How do you bind a surface where greasy side chains sit right beside charged ones? This site on a MerR family transcriptional regulator from Betaproteobacteria mixes leucine, methionine and valine with carboxylates and arginine. A partner has to cover the nonpolar parts while compensating any polar group that it takes away from water.

The target sequence, which may be one domain of the protein, is: MTPAKPASPNETLSKHQLTRILDEAMIYQCVCPAQVARTLLELRQLYQYQRECSDEREADLGVHARIMESIDRAHAELEGCLVAVLQMESWDMETMTMPEGLRQRRDAAIRADD

The starting design is a 91-residue minibinder: NGFTFDFTKEQFEQFVKYLHHIADRLANPDPSVSPEERYRRLKGRRQRLQFKLELAKLIKDPERSAILITLITQNLTAINAIIAAYEAANA

A model of the two together, with the target as the first chain:
Amino acid sequence: MTPAKPASPNETLSKHQLTRILDEAMIYQCVCPAQVARTLLELRQLYQYQRECSDEREADLGVHARIMESIDRAHAELEGCLVAVLQMESWDMETMTMPEGLRQRRDAAIRADD
Amino acid sequence: NGFTFDFTKEQFEQFVKYLHHIADRLANPDPSVSPEERYRRLKGRRQRLQFKLELAKLIKDPERSAILITLITQNLTAINAIIAAYEAANA
């Protein structure tokens, strides 16, 4: 019995949590966690694309499965990375916001760097 | 079907003010900053604004998205012109 492939890789961080990180990066200078978050969202979209292609199936019997396998590994690695970075920067994991002191320092850096 | 994200009115207005601030700084550069240091800073700012341009395309409200795309693109055009002039002079 072959179970159906899931719609996306295993997700520790929800789509909502990832998009909250994008929202924070849009306003403030800190873009590095958002770059990882965007990459995770793109990996989830690529996974879904490959699954849909394998449903239409053609001559590439194993190619889609192999790509999905690699996406699973890359996604897990980058998701672990993002969680670690958010912890290192002391983000509020319930609201997905950076701490107030970090926000103030990044606002000051925006003025100085810009 | 991609993804979108929300942007509160306050967050939107704050970022619009920031983009206007960048435009003012481009037009009135700090004379105490060397041309080489300004070049390095503008390349970094270009990269960050290019990323934010892609995020602006994902904002759920199409009017706010269009306004930010316009403002970010205007800043990128000015930054690219300054970078290109520096590179031509130092080729």

The structures and outcomes here are all computed predictions, with no binding measured. Each step makes changes to the parent sequence, meaning the best binder so far.

What does R45K/F51M/K52R, in the binder's second helix, do? It is predicted to be harmful. In the parent sequence, R45 forms a salt bridge with target D114, F51 lies against target V31, A34, Q35 and R38, and K52 touches target M26 while hydrogen bonding to the backbone of target Y28. The variant cannot be placed reliably, and the blame cannot be divided among the three changes.

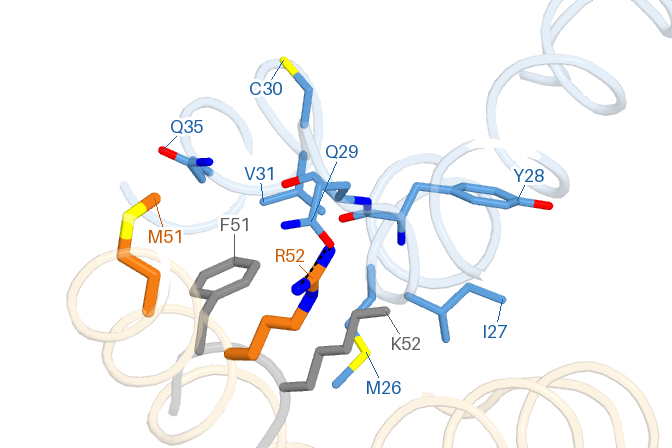
K52R and F51M, with old side chains in gray, new ones in orange, and target residues including M26, Y28, V31 and Q35 in blue. Dashes in these pictures mark polar contacts in a single prediction; the text follows the consensus of the predictions, so the two can differ.

How about F51R alone? This is predicted to be very harmful, and no dependable bound structure emerges. The phenyl ring had covered target V31 and A34 next to R38. Arginine probably suits that spot poorly because it brings a positive charge against nonpolar groups and another arginine.

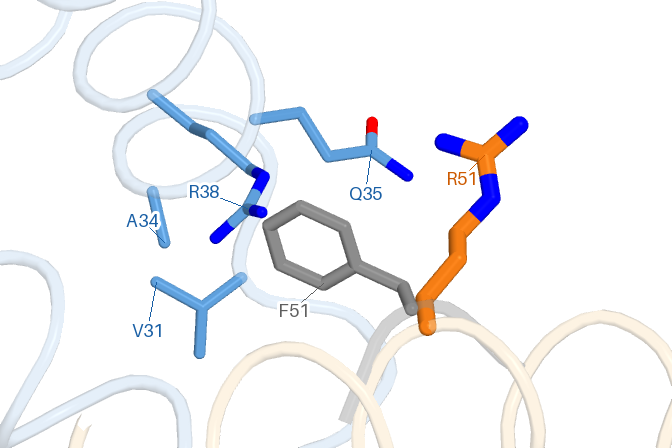
F51R beside target V31, A34, Q35 and R38.

What happens with F3S, in the binder's N-terminal loop? The step is predicted to be harmful. F3 rests against target L41 and Q45, and with serine the binder's position becomes uncertain. A small hydroxyl side chain presumably cannot replace the ring's cover over the leucine.

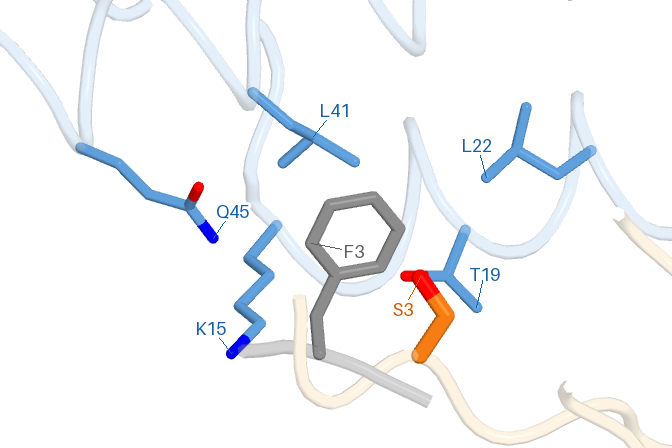
F3S with target L22, L41 and Q45 among the surrounding residues.

And K52Y? It too is predicted to be harmful. Lysine offers a carbon chain to target M26 and a hydrogen bond to the backbone of target Y28. The tyrosine variant has no trustworthy placement, so its contacts cannot explain the result.

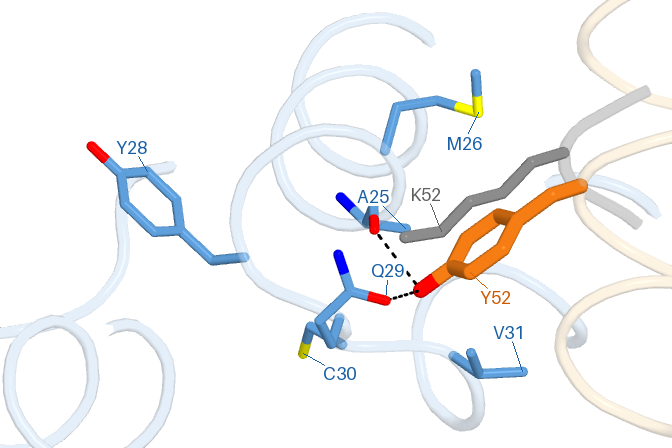
K52Y near target M26, Y28, Q29 and V31.

Does N1T/D6Q/Y18V make a difference? It is predicted to be harmless but no better, so the starting design remains the parent sequence. Binder loop positions 1 and 6 have little contact with the target before or after. In the first helix, Y18 leans on target I110, whereas valine only grazes target I27 and I110. Elsewhere, binder R25 trades a backbone hydrogen bond for a salt bridge at target D114.

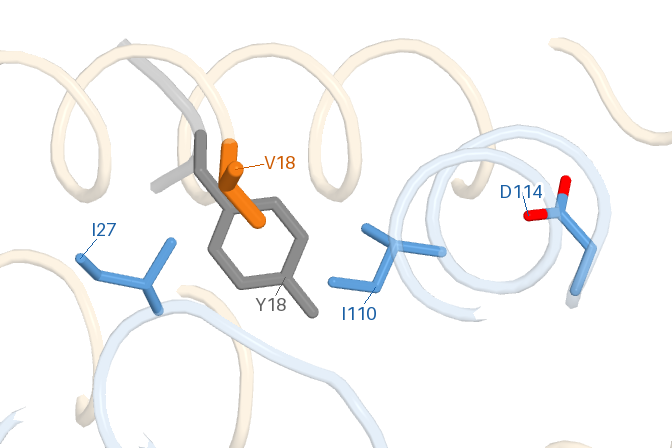
Y18V with target I27, I110 and D114.

What comes of F7A/Q11T/E54D? This step is predicted to be helpful, and it becomes the parent sequence. Alanine in the loop gives up F7's contacts with target M26 and I27. In the first helix, where Q11 met target I27, threonine touches both of those residues and hydrogen bonds to target D23, as does the backbone of binder T8. In the second helix, D54 forms a salt bridge with target R38, which the longer glutamate hardly met. The new polar pairings may outweigh the lost ring, though no single change can be credited.

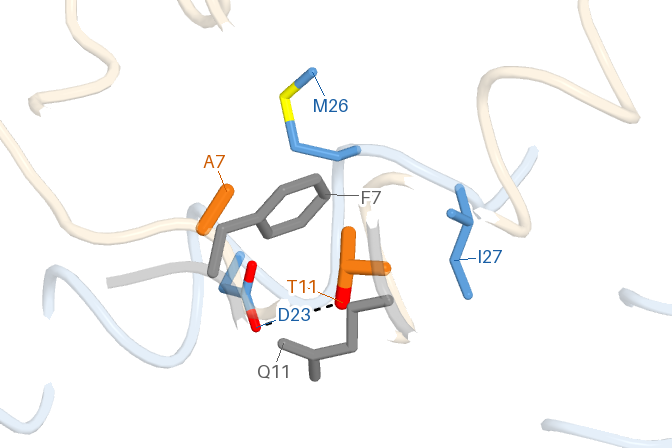
Q11T and F7A facing target D23, M26 and I27.

How does R25M, in the first helix, fare? The prediction is that it is harmless, with no gain, and it is not kept. In this parent sequence R25 forms a salt bridge with target D113, while methionine just brushes target D114. That charge pair seems dispensable, perhaps because water competes well at the end of the target chain.

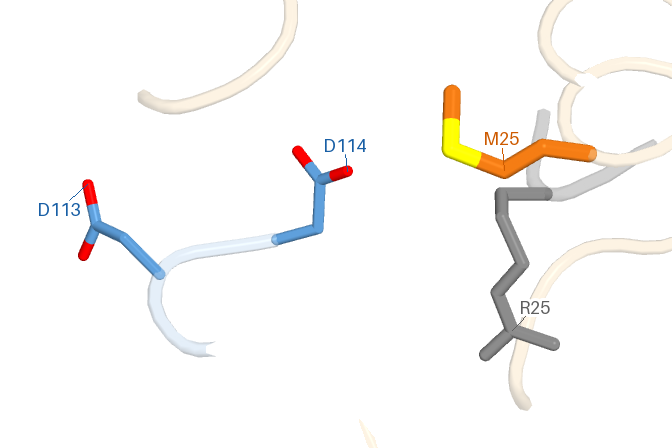
R25M next to target D113 and D114.

What does K52Y do in the current parent sequence? Here it is predicted to be harmless, though with no advantage, so lysine stays. In place of lysine's bond to target Y28, tyrosine hydrogen bonds to the backbone of target A25, Q29 and C30, and lies against M26, Q29 and V31. Some other contacts go, including binder L55 with target M26. The same change was harmful in the starting design, so its effect depends on the surrounding sequence.

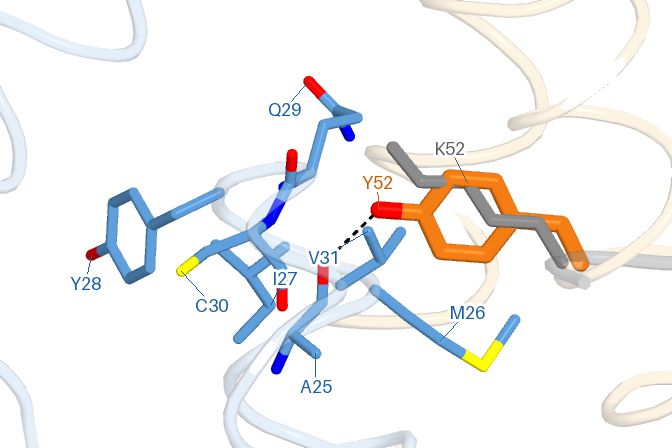
K52Y along the target stretch from A25 to V31.

Does A56V, in the second helix, matter? It is predicted to be neutral and is left behind. Alanine has no consistent contact, and valine only skims target M26. Binder I59 picks up that methionine as binder L55 lets it go, which looks like an even trade.

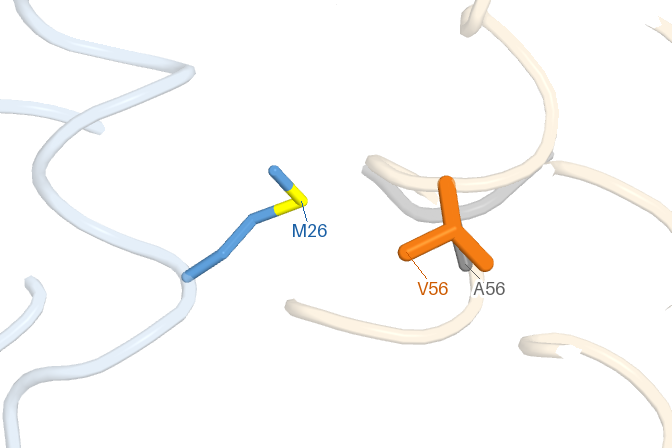
A56V and target M26.

What about R45K by itself? The change is predicted to be harmless, and the parent sequence stands. Lysine keeps the positive charge and the salt bridge to target D114. This points toward positions 51 and 52 as the trouble in the first step, although that step had a different background.

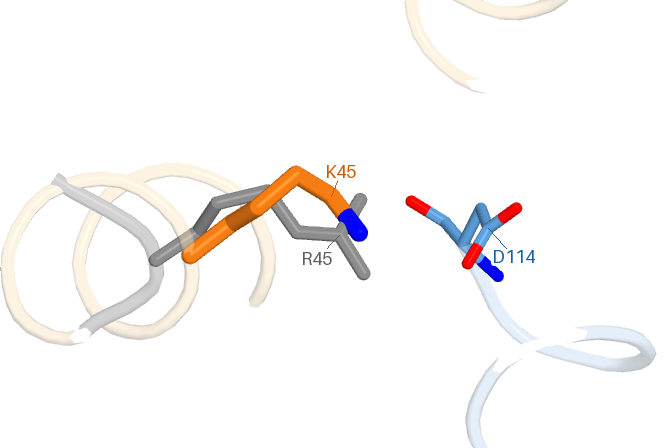
R45K beside target D114.

What is the effect of T11N? It is predicted to be helpful and is carried forward. Asparagine keeps the hydrogen bond to target D23 and the contact with target I27, loses target M26, and adds a bond to D23's backbone. Its amide can donate hydrogen bonds in two directions, which plausibly serves this acidic spot better than a hydroxyl.

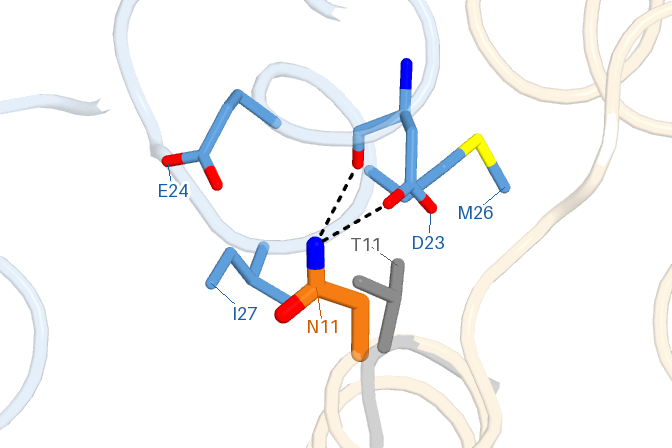
T11N with target D23, E24, M26 and I27.

Where does R25G/R41A/F51R lead? This combination is predicted to be very harmful. Binder positions 25 and 41 both lose touch with target D114. Of the target residues that F51 covered, arginine retains only V31, and the salt bridge from binder D54 to target R38 disappears. F51R is the likeliest cause, given its earlier result alone, but the other changes may contribute.

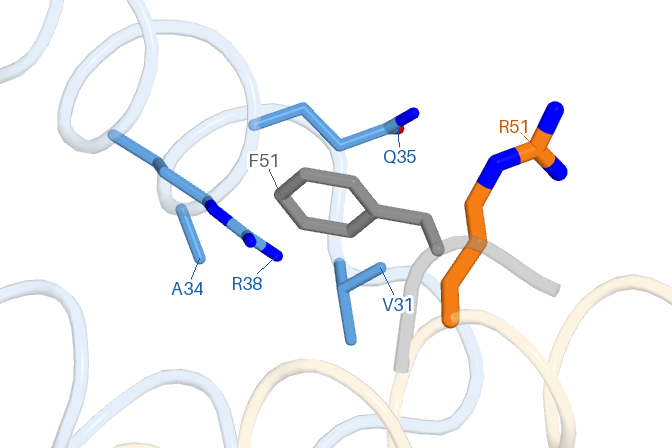
F51R against target V31, A34, Q35 and R38.

How does Y18D turn out? It is predicted to be helpful, and it joins the parent sequence. Tyrosine's contact with target I110 goes, and aspartate makes only a glancing approach to target I27. The contacts do not explain the gain. Together with the neutral step containing Y18V, it suggests that this position needs no aromatic ring.

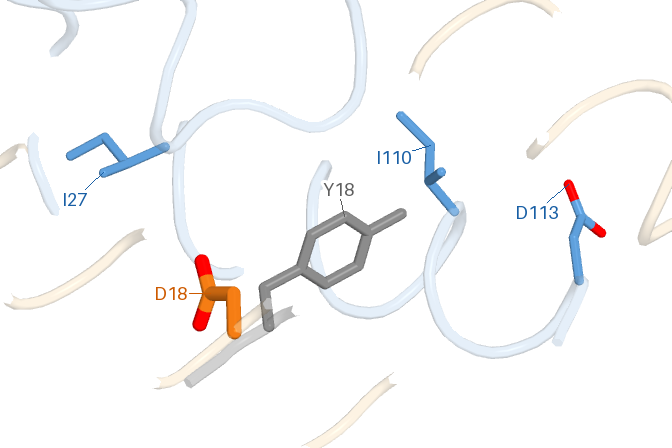
Y18D near target I27, I110 and D113.

What follows from R25T? It is predicted to be harmless, without improving anything, so arginine remains. Threonine loses the salt bridge to target D114 and makes no lasting contact, while binder R48 takes up a bridge to the same aspartate. The binder's arginines may be able to stand in for one another here.

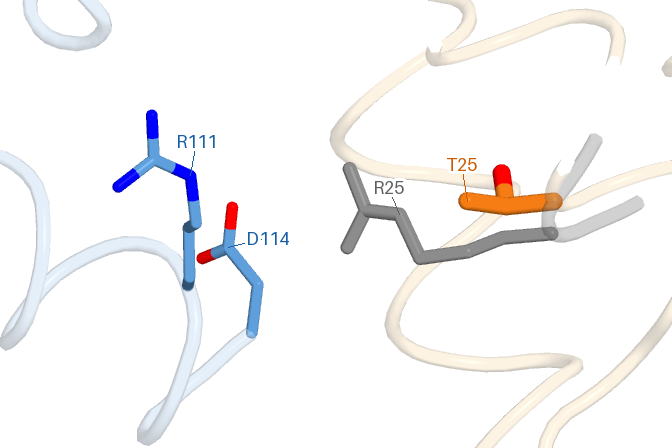
R25T with target R111 and D114.

What does G2T/F5L/K52L bring? The step is predicted to be strongly harmful. Binder position 2 stays peripheral. In the loop, L5 keeps F5's contacts with target T19 and L22 but shifts from D23 to M26, and binder T8 loses its hydrogen bonds to target D23. L52 fits against target A25, M26, Q29 and V31, but cannot make lysine's bonds to the backbone of M26 and Y28. Added nonpolar contact apparently fails to repay the lost hydrogen bonds, though none of these changes is tested alone.

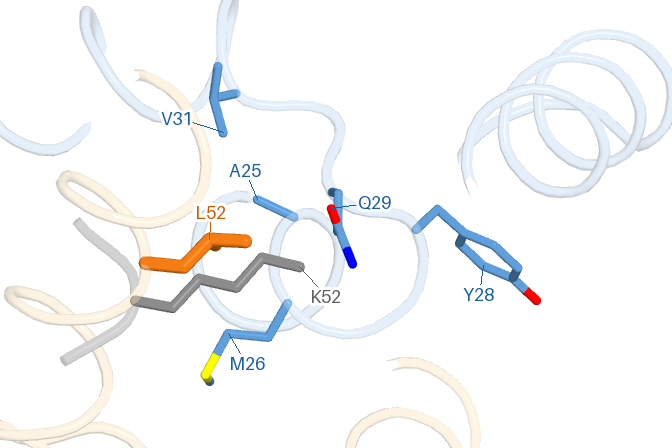
K52L among target A25, M26, Y28, Q29 and V31.

And how does T4L/N11Q/F51Y do? It is predicted to be very harmful, leaving no reliable model of the complex. In the parent sequence, T4 scarcely meets target T19, N11 hydrogen bonds to target D23 and E24, and F51 covers the patch around target V31 and A34. Glutamine may be too long for those bonds, or tyrosine may bury an unpaired hydroxyl, but the effects cannot be separated.

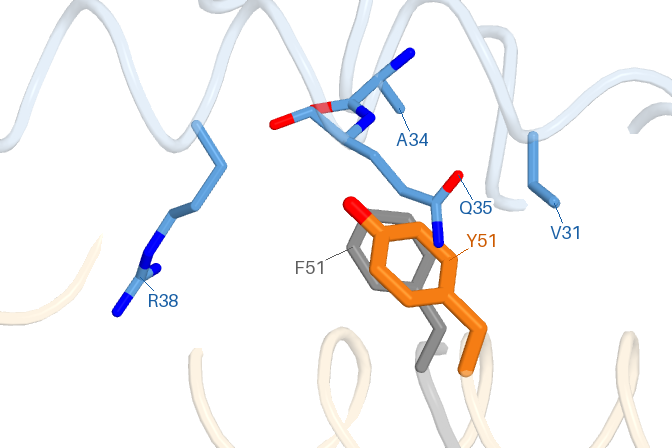
F51Y over target V31, A34, Q35 and R38.

The best design in the series carries F7A/Q11N/Y18D/E54D relative to the start. It is predicted to be far better than the starting design, with a confidently modelled interface.

Its sequence is: NGFTFDATKENFEQFVKDLHHIADRLANPDPSVSPEERYRRLKGRRQRLQFKLDLAKLIKDPERSAILITLITQNLTAINAIIAAYEAANA

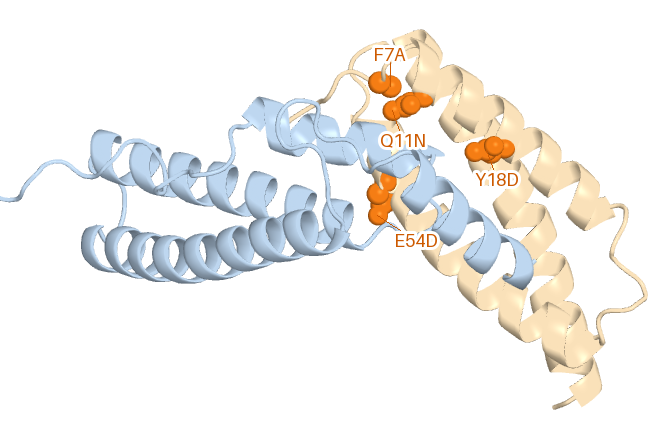
The whole final complex, with the target in pale blue, the binder in pale orange, and side chains that differ from the start as orange spheres.

For this target, the predictions favor nonpolar anchors with well-placed polar groups beside them. The clearest anchor is binder F51, over target V31, A34, Q35 and R38: every variant that replaces it does worse, although only arginine is tested alone. Binder F3, against target L41 and Q45, is preferred to serine. Binder F5, F15 and L55 supply further nonpolar cover around target L22 and M26, with their individual worth untested.

Among the polar positions, the predictions favor asparagine at binder position 11, bonding to target D23 and E24, with binder T8 also engaging D23. The best design pairs a short acid at 54 with target R38, and has a hydrogen bond donor at 52 for the target backbone around Y28. Lysine is the safer donor, since tyrosine is tolerated in only one of two backgrounds. Aspartate is preferred to tyrosine at 18, for unclear reasons.

There is latitude at binder position 25, and for conservative changes at 45 and 56. The things to avoid are arginine at 51, a small polar residue at 3, and combinations that give up hydrogen bonds to target D23 and the backbone near Y28 in exchange for more nonpolar contact.